# A nanobody interface with an actinomycete DNA repair methyltransferase

Exposed nonpolar side chains lie beside acidic groups and bare backbone at this site, so a binder must cover a greasy surface without stranding the polar atoms around it. The target was methylated-DNA--[protein]-cysteine S-methyltransferase from Actinomycetota, possibly a single domain of it, and the binder was a 119-residue nanobody.

Target sequence: MAVRVVSYAVPAWGVGELWYERGTLVNHELPRAGRPPRGVGSSPLVDRIRAYFAGHPVAYEGVAIDLSWTTPFQQSVADVLRDVPYGETVTYGELAVLAGHPNAHRAAGTFCAGNRFPLILPCHRVVSATGVGSYGSLGAPYKRRLLALEGVER

Starting nanobody: QVQLVESGGGLVQAGGSLRLSCAASGITFSINLMGWYRQAPGKERELVAGINLRSPIIYYADSVKGRFTISRDNAKNTVYLQMNSLKPEDTAVYYCAALERGRDDIAYWGQGTQVTVSS

Computed backbone of the complex, before any changes:
């Protein structure tokens, strides 16, 4: 089965993509300026994502994502991430403790850096002890922009 | 500095219940997470339960899920561990622990309270 790609546009943020295999979300690319739209079809998840970028808290419970590749530790981290509320943050140390592995904050950070499902697994809400931290290839400025949208920054 | 004081330990028969308390004092505004560890003689200290103090995010070890409940009273700077359906395997010294904002490792430990579950 081929991967089905659904593009969506968010004003001032650019084009994002949802990637599906057999109806299960396998990847989410956050909106980026300069990404050309591609793929065909629709997804009911797009409406929720657009509402998020419009400044509304959005719940993603029940969204089927492919975590079959994760270790038991990574599954625990993902479970905690789903519970970090809109407008709140945790540190990597807190995430590691809440995932049941209090000495594993670096490994938790590695999982966040490779997050395939931003927003659904809200790694942008995980910060370093001393600042906002990194955010994969999109970088700290994008992460700050997401946090500012949620009202976190002062 | 933060001080953590545990209370509520004791001797109880299997199937019984105990409620542990951990009162935090000192400069407590920087504490973001508190938890309970336990250590049986000759064993390593293990995390039993943890609670985020700003959000309702809670961790339980598999060995205690459904039997133990962690809760907090922010007005009293106190965290509780309600331990039900106790088993002899729960016998240990129970330690309160706190993770400070700006740290990735546990910053403060209590002195411990003994829990003994007789068969």
């Amino acid at each position: 089965m081929a991967v089905r790609v659904v593009s969506y546009a968010v004003p001032a943020w650019g084009v994002g993509e949802l990637w599906y295999e057999r109806g299960t979300l396998v990847n989410h690319e956050l909106p980026r300026a300069g990404r050309p739209p591609r793929g065909v079809g629709s997804s009911p998840l797009v409406d929720r994502i657009r509402a998020y970028f419009a400044g509304h808290p959005v719940a993603y419970e029940g969204v089927a994502i492919d975590l079959s590749w994760t270790t038991p530790f990574q599954q625990s981290v993902a479970d905690v991430l789903r519970d970090v509320p809109y407008g709140e943050t945790v540190t990597y140390g807190e995430l590691a403790v809440l995932a049941g592995h209090p000495n594993a904050h670096r490994a938790a950070g590695t999982f966040c850096a490779g997050n395939r499902f931003p927003l659904i697994l809200p790694c942008h809400r995980v910060v370093s002890a001393t600042g906002v931290g990194s955010y994969g290839s999109l970088g700290a400025p994008y992460k700050r922009r997401l946090l500012a949208l949620e009202g976190v920054e002062r | 500095q933060v001080q953590l004081v545990e209370s509520g330990g004791g001797l109880v028969q299997a199937g019984g219940s105990l409620r542990l308390s951990c009162a935090a004092s000192g400069i407590t505004f920087s504490i973001n997470l508190m938890g309970w560890y336990r250590q049986a003689p000759g064993k390593e200290r293990e995390l039993v339960a943890g609670i985020n103090l700003r959000s309702p995010i809670i961790y339980y070890a598999d060995s205690v899920k459904g039997r133990f409940t962690i809760s907090r009273d922010n007005a009293k700077n106190t965290v509780y561990l309600q331990m039900n359906s106790l088993k002899p395997e729960d016998t240990a010294v129970y330690y309160c622990a706190a993770l400070e904002r700006g740290r990735d490792d546990i910053a403060y430990w209590g002195q411990g309270t003994q829990v003994t579950v007789s068969s």

Residues were numbered sequentially along each chain, without an antibody numbering scheme. All structures were computed, and each change in binding was a structure prediction model's assessment of the interface, never a measurement.

The starting nanobody lay across the target helix carrying E94, V97 and L98, and reached the neighbouring loops. It served as the initial reference. Each variant was built on the current reference and replaced it only by ranking higher.

## CDR1 and CDR2 along the helix

With L33E and Y59M together, predicted binding was far weaker. In the reference, binder L33 in CDR1 rested on target E94, V97 and L98, while Y59 in CDR2 covered target L98, A99 and G100. The model could not place the variant reliably. Glutamate would bring a negative charge to nonpolar surface beside an acid, and methionine lacks tyrosine's flat ring, so either mutation could have been responsible.

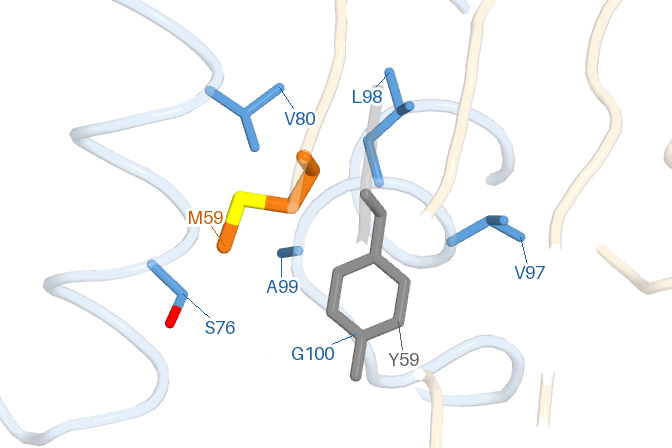
Y59M near target V97, L98, A99 and G100, with the old side chain in gray, the new one in orange and target residues in blue. Only one of the repeated predictions is pictured each time, with dashes for its possible hydrogen bonds; the description keeps to bonds found in a majority of the models.

The CDR1 mutation N32S was predicted to bind better and became the reference. Both asparagine and serine hydrogen-bonded to target E94 and lay against it. A hydroxyl suits a carboxylate partner, but the unchanged contacts did not explain the gain.

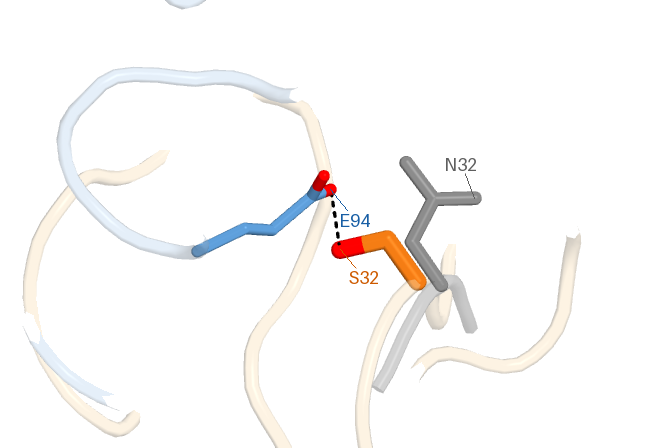
N32S beside target E94.

I57L in CDR2 also ranked higher and was carried forward. Isoleucine had touched target V80, D83, V84 and L98, and leucine kept all but V80. Since the two are similarly nonpolar, the benefit probably came from shape: leucine branches farther from the backbone and may have settled more easily against the target's V84 and L98.

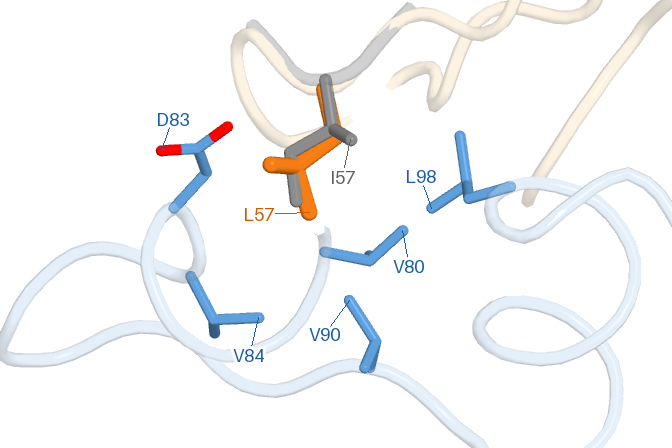
I57L among target V80, D83, V84 and L98.

Combining L33M with L57N made the nanobody much less likely to bind, by the model. Both leucines had leaned on target L98, with L33 also meeting E94 and V97, and L57 meeting D83 and V84. No dependable binding geometry emerged. Asparagine would put a polar amide on largely nonpolar surface and methionine would add flexibility, but their effects could not be separated.

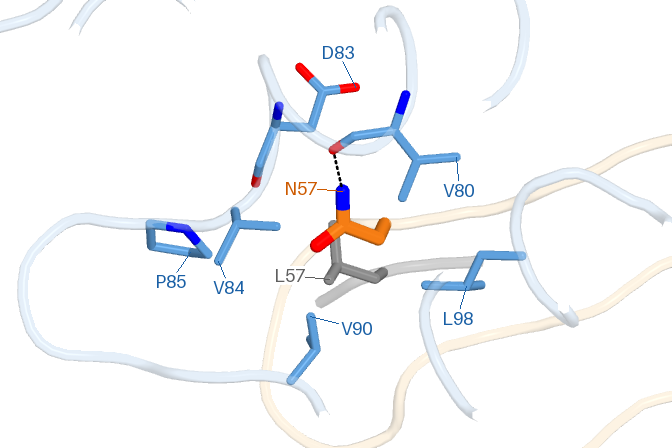
L57N with target D83, V84 and L98.

## CDR2 and CDR3 at the edges of the site

The pair L57E and D104E ranked far lower. Binder L57 had covered target D83, V84 and L98, while D104 in CDR3 hydrogen-bonded to the backbone of target G93 and lay against G93 and H105. The variant's position on the target was uncertain. Glutamate at 57 might have been repelled by target D83, and the longer acid at 104 might have overshot its backbone partner.

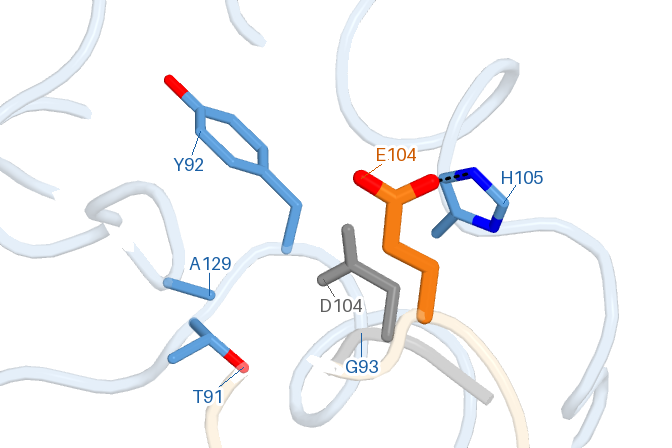
D104E near target T91, G93 and H105.

D104Y alone left predicted binding about the same and was not retained. Tyrosine gave up the hydrogen bond to target G93, made one to the backbone of A129, and rested against H105 and A129. Binder R101 gained contact with target T91 and a salt bridge to E94, but also approached the like charge of target R154. These gains and losses may have cancelled.

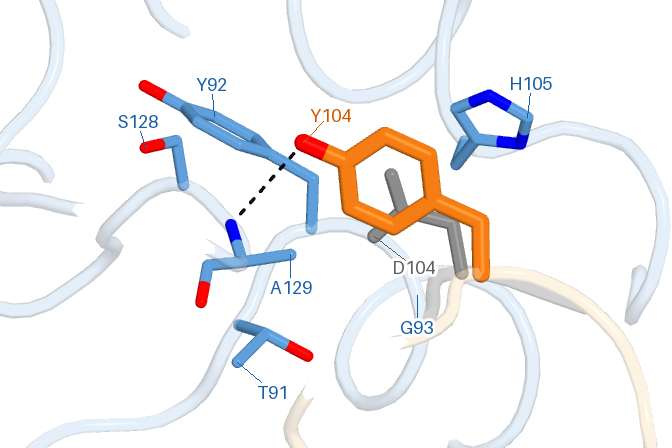
D104Y with target G93, H105 and A129.

The ranking was essentially unchanged by I58T, so the reference kept isoleucine. Either side chain at this CDR2 position only grazed target L98, which probably left the added hydroxyl with little to affect.

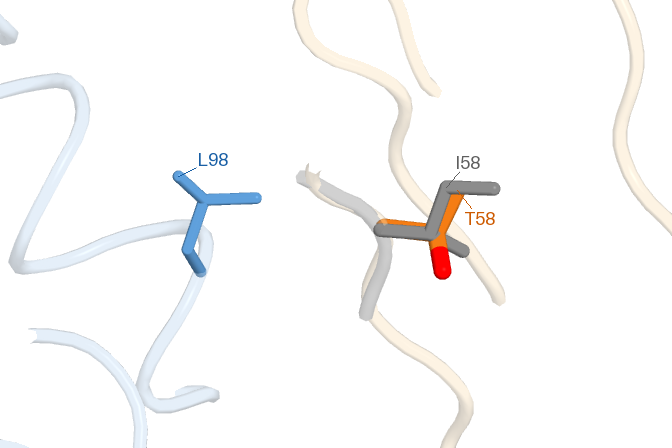
I58T near target L98.

Predicted binding was stronger with G102S and I106F, both in CDR3, and this variant became the reference. Binder residue 102 merely brushed target A129, whether glycine or serine. I106 had made no consistent contact, whereas the larger phenylalanine reached target V97, a suitably nonpolar partner.

Binder R101 also gained a hydrogen bond to the backbone of target T89, contact with T91 and a salt bridge to E94. Meanwhile, binder L47 left target G100, and binder L99 and D104 no longer packed against target G93. The new ring contact or a repositioned loop could have helped, but neither mutation was tested alone.

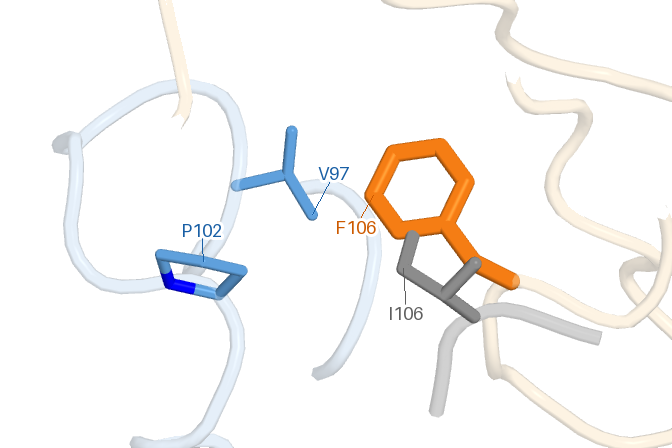
I106F beside target V97 and P102.

## The nonpolar surface around target V97 and L98

L33D with F106W was predicted to bind far worse. Binder L33 had spanned target E94, V97 and L98, and F106 had shared V97. The model found no convincing arrangement for the new complex. Aspartate would replace nonpolar cover with a charge near target E94, while tryptophan might have been too bulky. Every variant that replaced L33 ranked far lower, though each also carried another mutation.

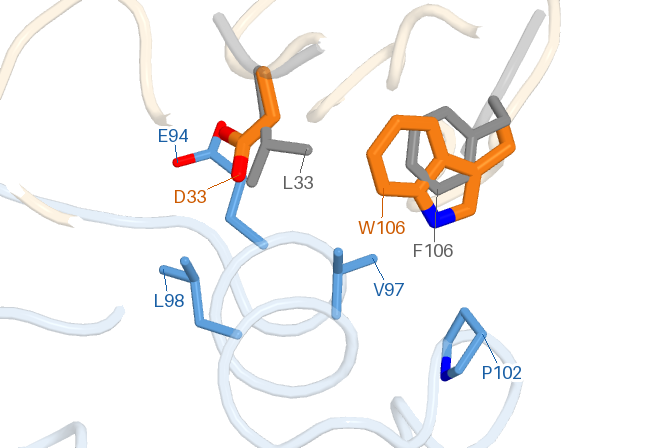
L33D and F106W with target E94, V97, L98 and P102, the variant laid onto the earlier design's pose.

On its own, Y59V greatly weakened predicted binding. Tyrosine had extended over target L98, A99 and G100, whereas valine touched V80 and L98 in a shifted complex. The framework moved too: binder Y37 reached target G100 and hydrogen-bonded to the backbone of V97, and binder L47 exchanged target P102 for L98. Binder P56 lost target P85, and R101 lost its hydrogen bond to target T89. The broad ring probably held the nanobody in register across the end of the helix in a way that a short nonpolar side chain could not.

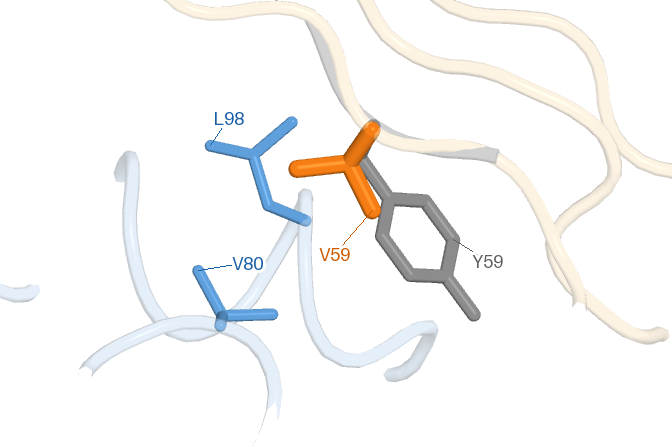
Y59V with target V80 and L98, the old binder laid onto the new pose.

A variant carrying L99F and F106I ranked about level with the reference and was set aside. Binder L99 in CDR3 had touched only target E94, while phenylalanine there covered G93, E94 and V97. Isoleucine at 106 lost hold of target V97, and binder N52 lost a hydrogen bond to E94. One ring may have substituted for the other in covering V97.

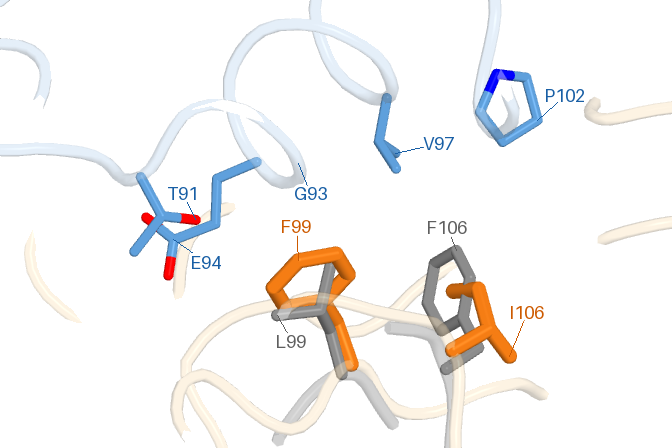
L99F and F106I near target G93, E94 and V97.

Restoring two starting residues, L57I and S102G, gave a nanobody that was predicted to bind worse. Binder residue 57 still met target D83, V84 and L98, and residue 102 still skimmed A129. Contact with target P85 passed from binder P56 to S55, and D104 again packed against target G93. The hydrogen bonds from binder N52 to target E94 and from binder R101 to target T89 disappeared. The result agreed with the earlier preference for leucine at 57 and left the contribution of S102 unresolved.

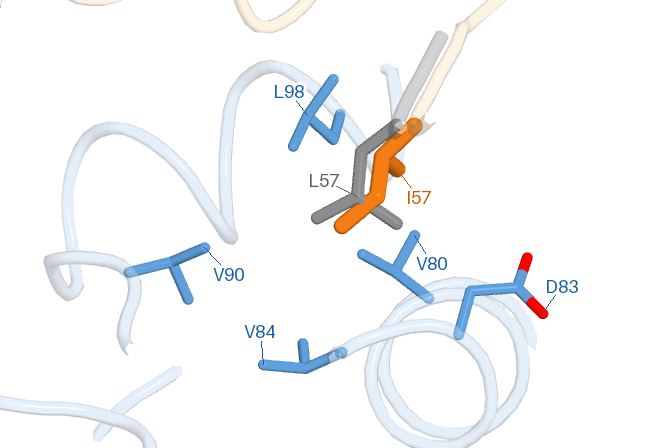
L57I among target D83, V84 and L98.

## Polar contacts from target T89 to E94

R101F in CDR3 was far less likely to bind, by the model. Arginine had hydrogen-bonded to the backbone of target T89, lain along T91 and formed a salt bridge with E94. Phenylalanine could make neither polar interaction and instead rested on target G93, E94 and V97. Binder D104 lost its hydrogen bonds to target T91 and G93, binder L99 moved from E94 to V97, and S32 packed against E94. The added nonpolar contact apparently could not replace the polar network.

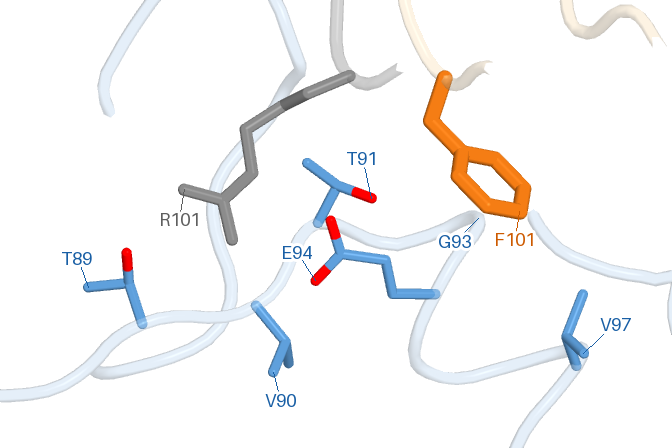
R101F with target T89, T91, G93, E94 and V97.

Together, L57I and D104N ranked lower. Isoleucine kept leucine's contacts with target D83, V84 and L98. Asparagine retained the hydrogen bond to the backbone of target G93 and packed against G93 and H105, but lacked aspartate's bond to T91. Binder L99 also left target E94. Because isoleucine at 57 was already disfavored, the decline could not be assigned to removing the charge at 104.

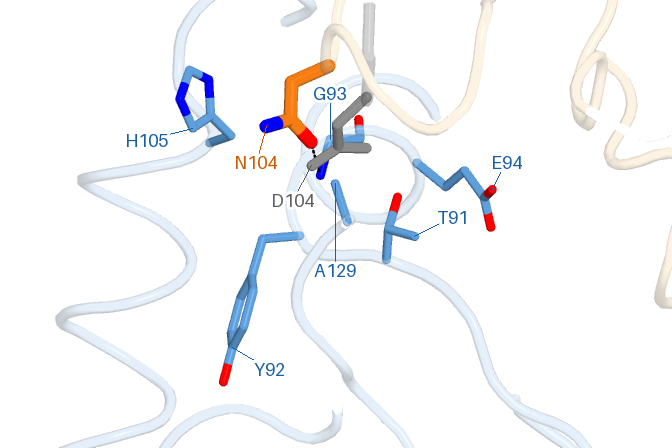
D104N near target T91, G93 and H105.

S32L made no appreciable difference to predicted binding and was not kept. Leucine replaced serine's hydrogen bond to target E94 with simple packing. Binder L33 lost contact with E94, and R101 lost its links to target T89 and T91. These losses carried no clear penalty, suggesting that position 32 needed neither a small side chain nor a hydrogen bond.

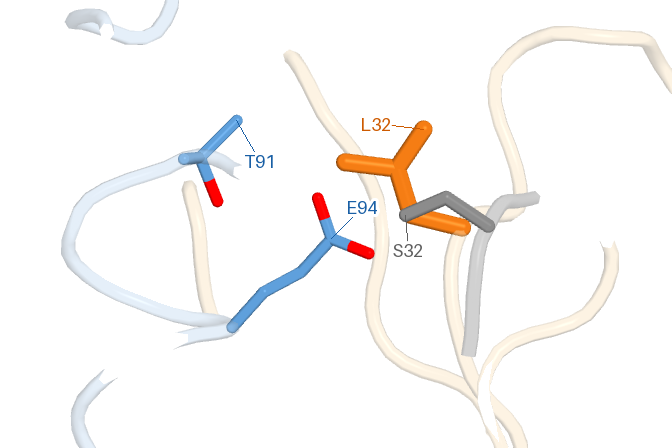
S32L beside target T91 and E94.

## What the site asks of a binder

The best design carried N32S, I57L, G102S and I106F. It was predicted to bind far better than the starting nanobody, and its interface was modelled with confidence.

Final nanobody: QVQLVESGGGLVQAGGSLRLSCAASGITFSISLMGWYRQAPGKERELVAGINLRSPLIYYADSVKGRFTISRDNAKNTVYLQMNSLKPEDTAVYYCAALERSRDDFAYWGQGTQVTVSS

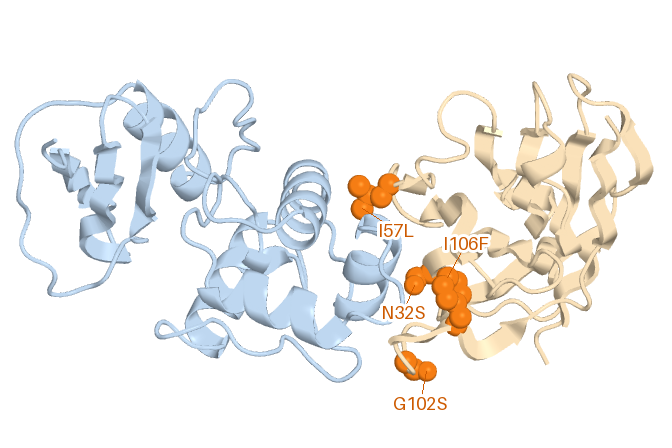
The final complex, with the target in pale blue, the binder in pale orange and side chains that differ from the start as orange spheres.

The predictions favored nonpolar cover over target V84, V97 and L98. Leucine was preferred to isoleucine at binder position 57, and tyrosine at 59 spanned the end of the helix. Leucine at 33 appeared important, as did possibly an aromatic ring on V97 from binder position 106 or 99, although that evidence came only from paired mutations.

At the polar edge, the model favored arginine at binder position 101, pairing with target E94 and reaching the T89 backbone. Binder S32 and N52 supplied further hydrogen bonds to E94, and D104 engaged target T91 and G93. There was latitude here, since leucine at 32, tyrosine at 104 and threonine at the peripheral position 58 were each tolerated when tested.

The clearest changes to avoid were shrinking binder Y59 to valine and exchanging R101 for phenylalanine. Less directly, the predictions argued against acids at binder positions 33 and 57, or a polar amide at 57, where they would face nonpolar surface bordered by the target's own negative charges.